# Reading the interface of a minibinder for a pRiA4b Orf3-like protein

The target is a plasmid pRiA4b Orf3-like domain-containing protein from Paenisporosarcina, possibly just one domain of it.

Target sequence: MKAYQFLVTLNYVKPKVRRRIIVPETLDFYDLHSIIQTSVGWTNSHLFNFSIDDSKNNKTIQLVGDEESVSENFGMAQYYMKNPPEEGSYEFRMYQRFIRTQLLLARDVDLTKYVHDSPVFRYMYDFGDSWDHEVVLEQVVDDYAYNYPQLLEGKGTCPPEDVGGPPGYDEFKRVMKDKDDPEHAGMKAWAEGQGYQKFNLAKVNAVLKEEWCGQIK

The binder is a helical minibinder of 94 residues.

Starting sequence: EKSAKQYLDSAQKQVDYAFEALRNADAFHMRLFRLISALKQIAALEDSGTARKALGAVRHAVRLGESGRRGREPVEEIDRALGRVRRSHARSEQ

Predicted structure:
């Protein structure tokens, strides 16, 4: 079957965190979100979106995980068609941003819909911590022999869940590096309690196979 | 078409999302915009003074956020105001 090879890079983090994944073309964007979560080592505990530039239509496509946001977006569009915001107001400015964005449910959108025309897009996880990623379609594999995703290579250990974004991770790394820091023991126990661990390619691939084998056509 | 209760439930989710988005100005302001929209629709479906007061709390958080001052306290104020909208709605139902 055909498969997509993506390079996922976590921005603003040192040392560099990246994951090269290969996924069957039949998957949707919610599946891609789940694969990225497993590949980096997070728990899918926060909101996410994909942001895809559709320059042809002068729009941004945002793919989200929750039906309520999509349904609310439709209701908002209907409301403001009947009740235009006053020009110069905050609502007018936000409405202009709103109409340049098309919000869709990630589970309703197959990868094939966008990844060929928009091979570079963004993935944001946890709007509080603002874990921003660049996702690059590197190639299409025509003869992929498996019906489950794989992690081809990875670099760097993913920041712990809820560490406070890139600035919080910088502080985390500083404290963990200094065994004499008064917060070292507490920080270490906190990280261990959530299962924070070094990146391990084989372990990630075992989880991907377990989760996906027999789930795809 | 959504009911007033469905808009209330949506507004509560936007409050929760606003707490999550405190460090991201674009996400935060989009959550406040969605809150304004939901509360206006509640006010349109019900003649609700509590919904109009909740709009005031959201607009206060907007002014602070536009000045670069995003914090938990303005969102907590919205959450309390939304609680009053929800109680007012429950009374009108029963």
């Amino acid at each position: 079957m055909k498969a997509y090879q993506f390079l996922v890079t976590l921005n603003y983090v040192k040392p560099k965190v990246r994951r090269r994944i290969i996924v069957p073309e039949t998957l949707d964007f919610y599946d891609l979100h789940s694969i990225i979560q497993t590949s980096v080592g997070w728990t899918n505990s926060h909101l996410f979106n994909f942001s895809i530039d559709d320059s042809k239509n002068n729009k941004t496509i945002q793919l989200v995980g929750d039906e309520e946001s999509v349904s609310e977006n439709f209701g908002m569009a209907q409301y403001y068609m009947k009740n235009p915001p006053e020009e110069g107001s905050y609502e007018f400015r936000m409405y202009q941003r709103f109409i340049r964005t098309q919000l869709l449910l990630a589970r309703d959108v197959d990868l094939t819909k966008y990844v060929h025309d928009s091979p570079v897009f963004r993935y944001m996880y946890d709007f509080g911590d603002s874990w921003d990623h660049e996702v690059v379609l590197e190639q299409v594999v025509d003869d992929y022999a498996y019906n489950y995703p794989q992690l081809l290579e990875g670099k760097g250990t993913c920041p712990p869940e809820d560490v406070g974004g890139p600035p919080g991770y910088d502080e985390f790394k500083r404290v963990m590096k200094d065994k004499d820091d008064p917060e070292h023991a507490g920080m270490k126990a906190w990280a261990e309690g959530q299962g924070y661990q070094k990146f391990n390619l084989a372990k990630v691939n075992a989880v991907l196979k377990e989760e996906w084998c027999g789930q795809i056509k | 078409e959504k009911s007033a209760k469905q808009y209330l439930d949506s507004a509560q989710k936007q409050v929760d999302y606003a707490f999550e988005a405190l460090r991201n100005a674009d996400a935060f302001h989009m959550r406040l915009f969605r809150l304004i929209s939901a509360l206006k629709q509640i006010a349109a479906l019900e003649d609700s003074g509590t919904a109009r007061k909740a709009l005031g709390a959201v607009r206060h958080a907007v002014r602070l956020g536009e000045s670069g001052r995003r914090g938990r306290e303005p969102v907590e104020e919205i959450d309390r105001a939304l609680g009053r909208v929800r109680r007012s709605h429950a009374r009108s139902e029963q």

The target's site combines a helical surface of methionines and aromatics (M76, Y79, Y80, Y90, M94, Y95, F98), charged residues such as E68, E72, E91 and R97, and a loop around F127 and G128. Every structure and binding effect described here is predicted by computation rather than measured. Each candidate is compared with the parent sequence, the best design so far, and all replacements are in the binder.

## K2H, Y7F, R34K and S37Y

Is binding increased, decreased or unchanged by K2H, Y7F, R34K and S37Y? Increased, in the prediction, so this candidate becomes the parent sequence.

On the binder's second helix, S37 meets only target M76, whereas tyrosine also reaches Y79 and Y80. Binder K34 loses arginine's hydrogen bond to target N73, and the binder's H2 and F7 make little or no contact. Broader aromatic packing plausibly explains the gain, though no replacement is isolated.

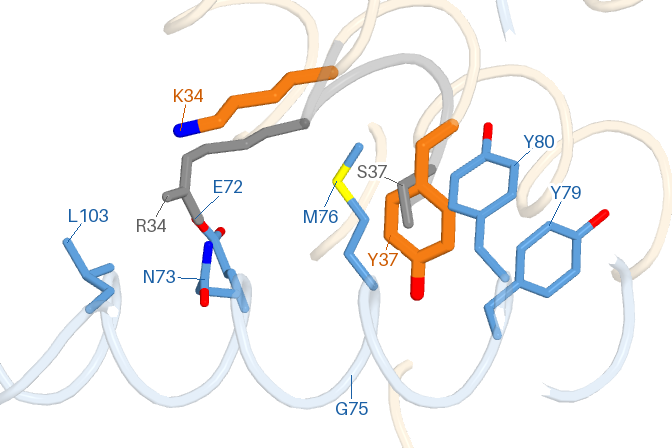
S37Y and R34K near target N73, M76, Y79 and Y80, with old side chains gray, new ones orange and target residues blue. In every panel, a dashed line is a polar contact in that particular model; a bond that most other predictions lack is treated as absent in the text.

## K13T, F33L and V62F

True or false: K13T, F33L and V62F strengthen binding? False; predicted binding is far weaker, and the parent sequence stays.

The candidate cannot be placed reliably on the target. In the parent sequence, F33 on the second helix nestles among target M76, Y80, E91, M94, Y95 and F98. Leucine may underfill this largely hydrophobic pocket, or a ring replacing binder V62 may crowd target Y90.

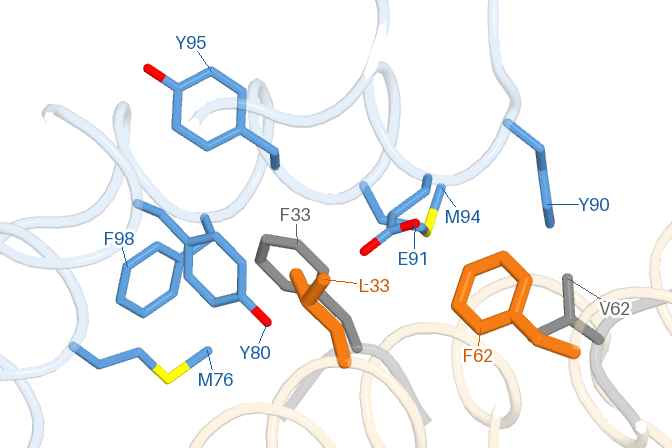
F33L and V62F with target M76, Y80, Y90, M94 and F98.

## S10F, E20I and K34R

Do S10F, E20I and K34R make the binder less effective? No, it is predicted to bind more effectively, and all three carry forward.

On the binder's first helix, F10 lies against target E72, which serine only grazed, and I20 settles against target G128. The restored binder R34 touches target M76, as lysine did. Added packing may be the benefit, but the credit cannot be divided.

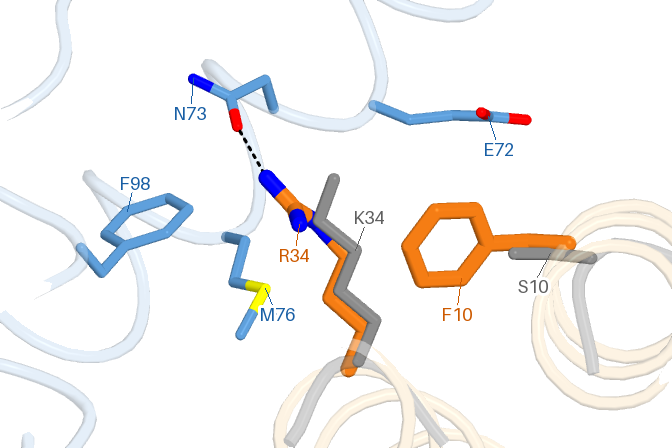
K34R and S10F with target E72, N73, M76 and F98.

## H29I, F33M and R34L

Do H29I, F33M and R34L leave binding better or worse? Far worse, as modelled, and the candidate is set aside.

The binder shifts position. Its H29 had hydrogen-bonded to target Y90, while isoleucine, with no polar side chain, meets target R97 instead. Binder M33 loses the ring's contacts with target E91 and Y95, although L34 still touches target M76. Hydrophobic character alone seems a poor substitute for shape and hydrogen bonding.

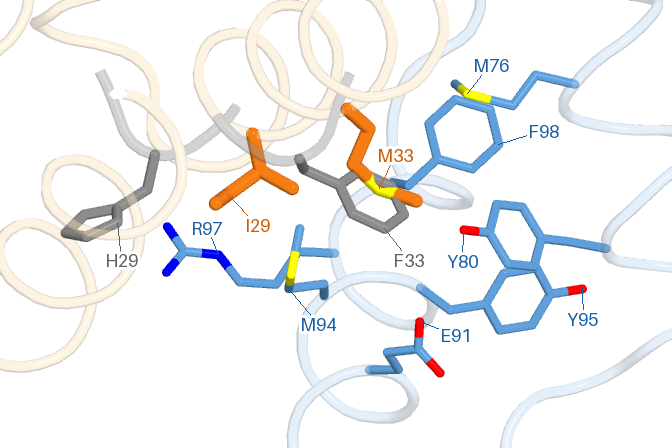
F33M and H29I with target Y80, E91, M94, Y95 and R97.

## D26Q and Q41M

What do D26Q and Q41M mean for target engagement? Probably no change, the computation suggests, so the parent sequence is kept.

Binder Q26 gives up aspartate's salt bridge to target R97, while binder M41 rests against target Y79 as glutamine did. That bridge may be dispensable, unless methionine offsets its loss.

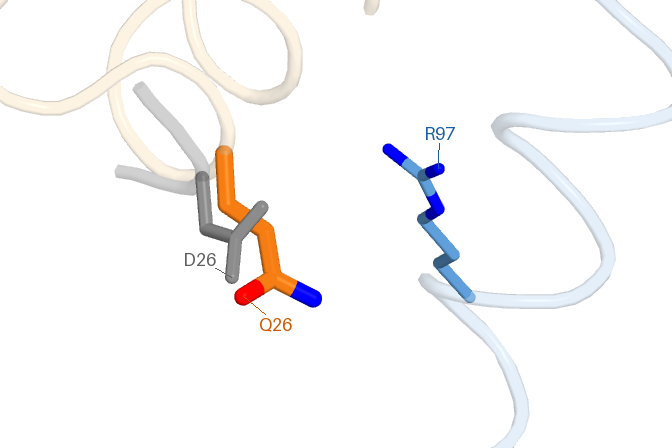
D26Q beside target R97.

## F10Y, K13Q, R34H and R59K

Do F10Y, K13Q, R34H and R59K raise binding, lower it or leave it alone? They lower it sharply in the prediction, and none is retained.

Binder Q13 loses lysine's salt bridges to target E68 and E72. On the binder's third helix, K59 keeps the positive charge but loses the bridge to target E91, perhaps through shorter reach. Binder Y10 and H34 stay in contact, so lost charge pairing is a reasonable suspect.

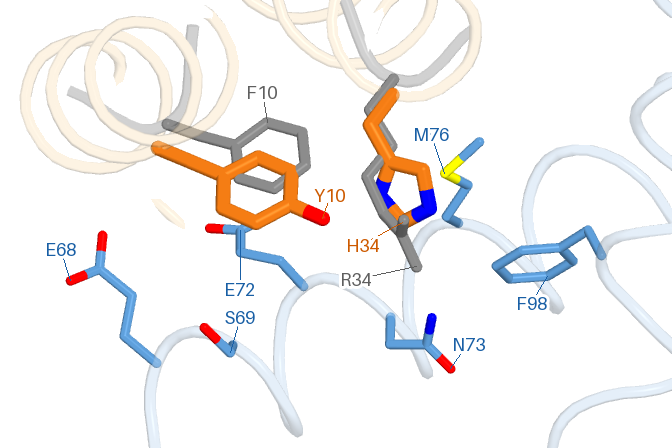
R34H and F10Y with target E68, E72, M76 and F98.

## F10Q, I20T, D26W and Q41Y

Is it true that F10Q, I20T, D26W and Q41Y strengthen binding? No; computed binding is much weaker, and the parent sequence stands.

No dependable bound arrangement emerges. Polar replacements at binder positions 10 and 20 may weaken packing against target E72 and G128, while the large new rings may fit poorly beside target R97 and Y79.

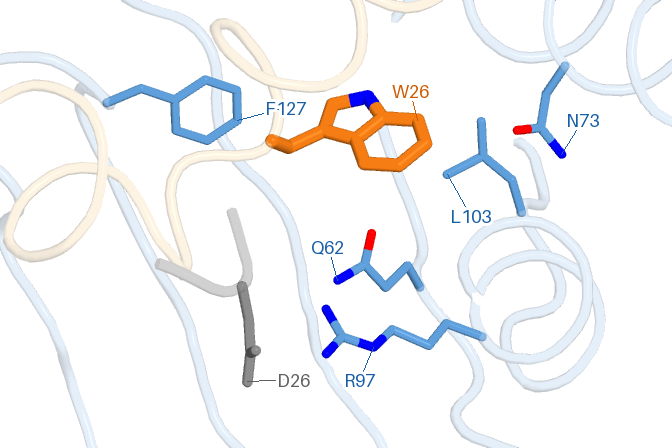
D26W laid onto the parent sequence's pose, with target N73, R97 and F127.

## Y17M, D26Y, H29L and Y37L

Is the binder less effective with Y17M, D26Y, H29L and Y37L? Yes, its predicted binding is far poorer, and the candidate is dropped.

Its placement is uncertain, so only the old contacts can guide us. Binder Y17 touched target F127, D26 paired with target R97, H29 hydrogen-bonded to target Y90, and Y37 covered target M76, Y79 and Y80. Disturbing them all probably removes too much support.

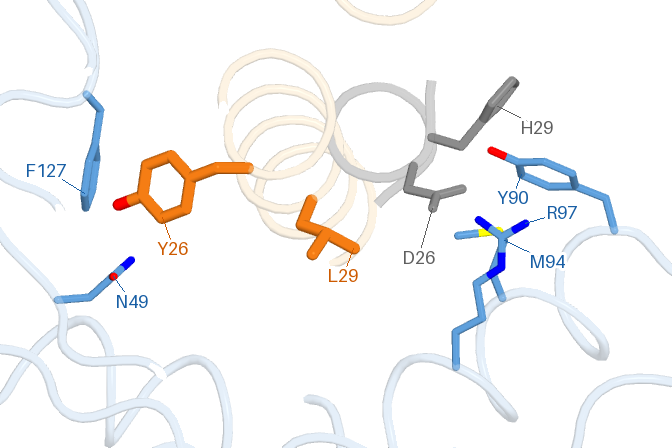
D26Y and H29L laid onto the parent sequence's pose, with target Y90, M94, R97 and F127.

## K13F and L32M

Is binding better or worse with K13F and L32M? Neither; modelled binding looks about equal, and the parent sequence remains.

Binder F13 exchanges salt bridges to target E68 and E72 for hydrophobic contact with target L47, possibly an even trade. Binder position 32 only brushes target Y90 with either side chain.

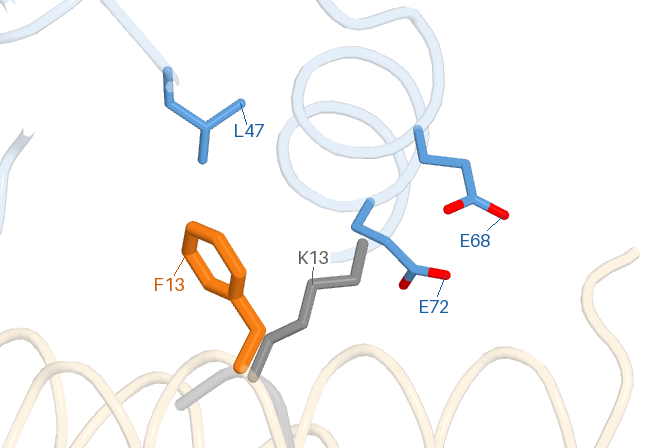
K13F with target L47, E68 and E72.

## K13Q and F33I

How does engagement respond to K13Q and F33I? It is expected to be far weaker, so neither replacement is kept.

Binder Q13 again forfeits the salt bridges. Binder I33 picks up target Y90 but loses M76, Y95 and F98. Since the previous candidate tolerates losing those bridges, suspicion falls on the short, branched isoleucine, although Q13 also lacks F13's possible compensation.

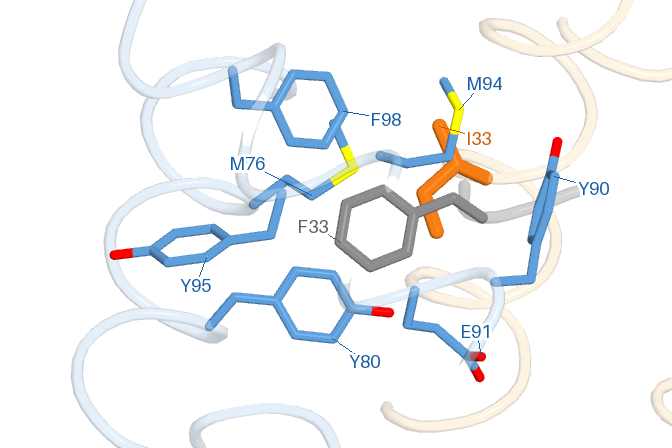
F33I with target M76, Y80, Y90, M94, Y95 and F98.

## F7Y and I20E

Does binding increase, decrease or hold steady with F7Y and I20E? It is predicted to increase, making this candidate the parent sequence.

Both replacements restore starting residues. Binder E20 forms a backbone-to-backbone hydrogen bond with target G128, where isoleucine simply made contact, and binder Y7 skims target E72. Elsewhere, binder H2 gains a hydrogen bond to E72 as K13 loses its bridge there. The first helix may sit more favorably, and the earlier gain may have come despite E20I.

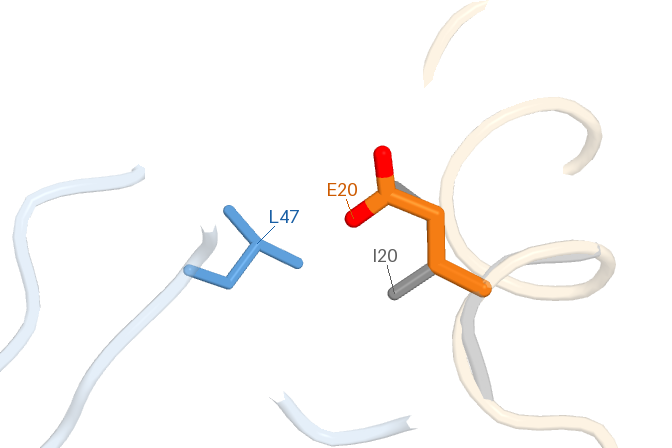
I20E with target L47, the old binder laid onto the new pose.

## Q14L and F33V

True or false: Q14L and F33V improve binding? False; it falls steeply in the prediction, and the parent sequence holds.

The candidate has no trustworthy docked position. Leucine cannot reproduce the side-chain hydrogen bonding of binder Q14, which engages target S69. Valine is probably too small for the pocket that binder F33 fills, consistent with the other candidates lacking that ring.

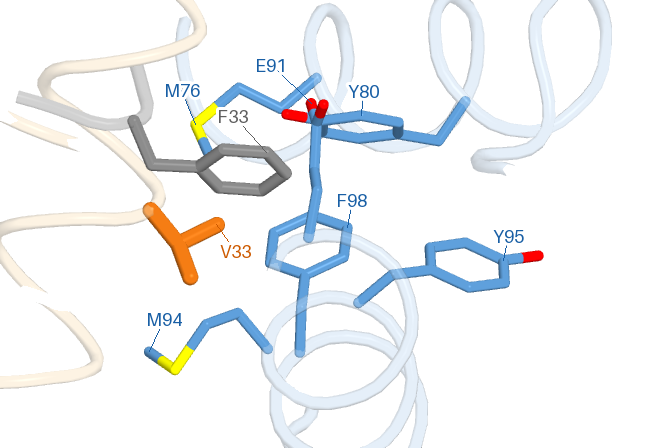
F33V with target M76, Y80, M94, Y95 and F98.

## E20Q, N24H, R34V and Y37R

Do E20Q, N24H, R34V and Y37R render the binder less effective? Yes, far less by computed binding, and none carries forward.

Again the complex is too uncertain to read. Arginine at binder position 37 would put a charge where tyrosine covers target G75, M76, Y79 and Y80. Valine may also lack the reach of binder R34 toward target S69 and M76.

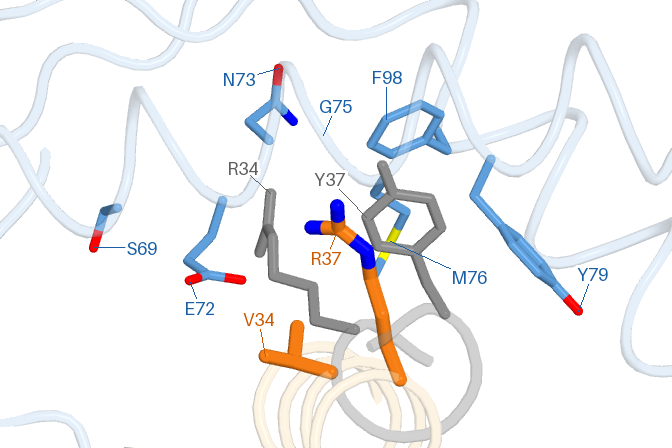
Y37R and R34V with target S69, G75, M76 and Y79.

## R31Y and K40M

Does the binder fare better or worse with R31Y and K40M? Worse in predicted binding, so the parent sequence is unchanged.

Both remove positive charges from the second helix. Binder Y31 touches target F127 but surrenders a salt bridge to target D66 and a hydrogen bond to S69. Binder M40 meets target Y79 and Y80 but cannot pair with E91. The added packing apparently fails to repay the polar losses.

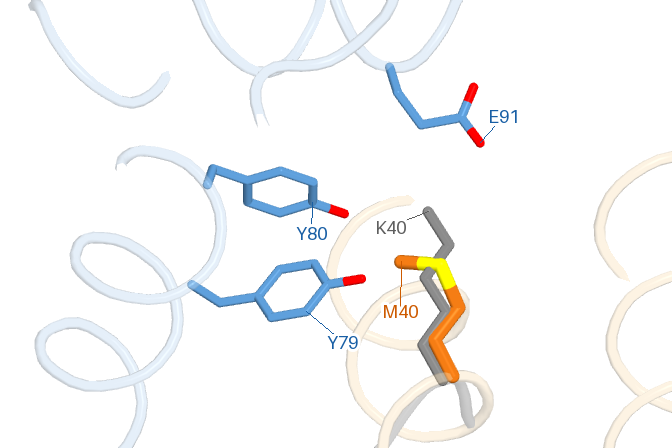
K40M with target Y79, Y80 and E91.

## K40M and R59P

What follows for engagement from K40M and R59P? Much weaker engagement is predicted, and the candidate is discarded.

Binder K40 and R59 both lose their salt bridges to target E91, and binder Q41 loses contact with target Y79. Leaving E91 without these partners is probably costly, and proline may also distort the third helix.

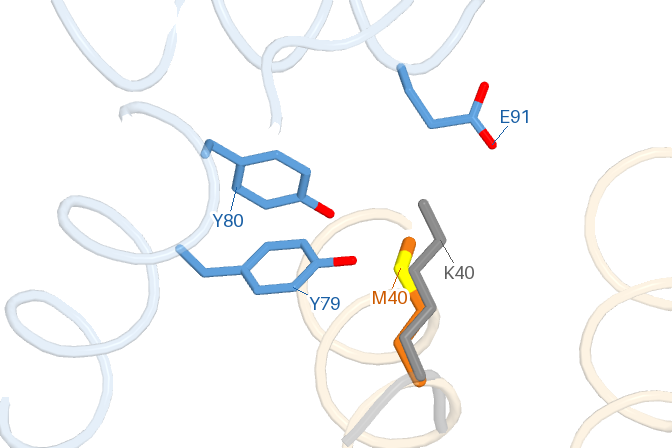
K40M beside target Y79, Y80 and E91.

## M30F and Y37F

Is binding increased, decreased or unchanged after M30F and Y37F? Decreased, as modelled, so neither is adopted.

Binder F30 keeps methionine's contacts with target M94 and F98 and adds R97, while binder D26 stops nestling against that arginine. Binder F37, lacking the hydroxyl, no longer reaches target Y80. Either crowding near R97 or that shortened reach could explain the decline.

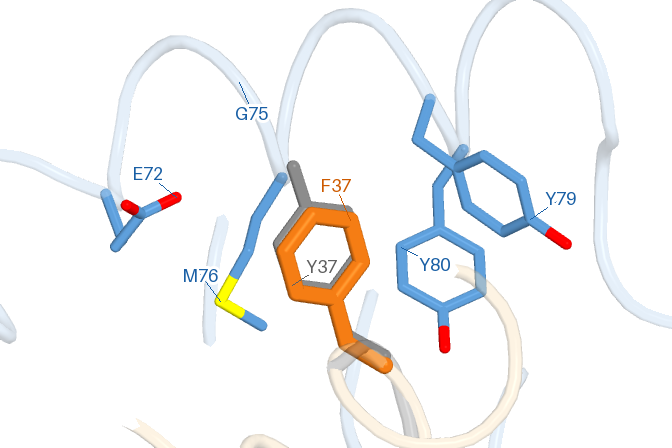
Y37F with target G75, M76, Y79 and Y80.

## The resulting design

The best design overall is the candidate made with F7Y and I20E. It differs from the start by K2H, S10F and S37Y, and its predicted binding is far better.

Final sequence: EHSAKQYLDFAQKQVDYAFEALRNADAFHMRLFRLIYALKQIAALEDSGTARKALGAVRHAVRLGESGRRGREPVEEIDRALGRVRRSHARSEQ

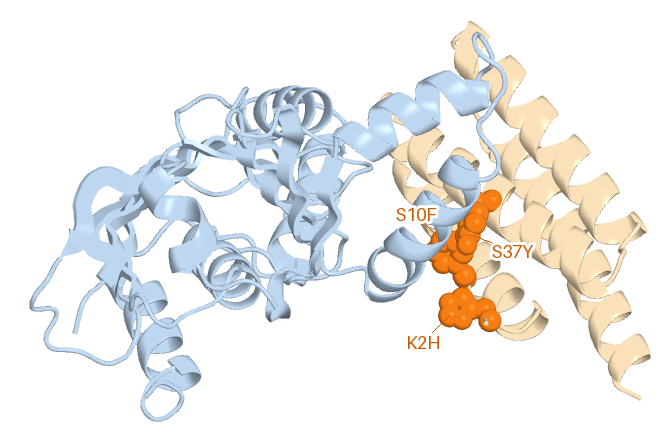
The final complex, with the target pale blue, the binder pale orange and side chains that differ from the start as orange spheres.

## What does this target want from a binder?

The predictions favor an aromatic center on the binder's second helix: F33 in the target's pocket of methionines and aromatics, and Y37 across target M76, Y79 and Y80. Around it they favor polar partners, with binder H29 hydrogen-bonding to target Y90, R31 pairing with target D66, and K40 and R59 with target E91. A long, positive side chain suits binder position 34. On the first helix, the favored design sets F10 against target E68 and E72, Q14 beside target S69, and the E20 backbone against target G128.

Binder positions 13, 26, 32 and 41 appear to tolerate some change. Because replacements come in groups, each of these preferences is an inference. Taken together, the predictions argue against losing the ring at binder position 33, replacing tyrosine at 37, removing the partners of target E91, or putting proline into a contacting helix.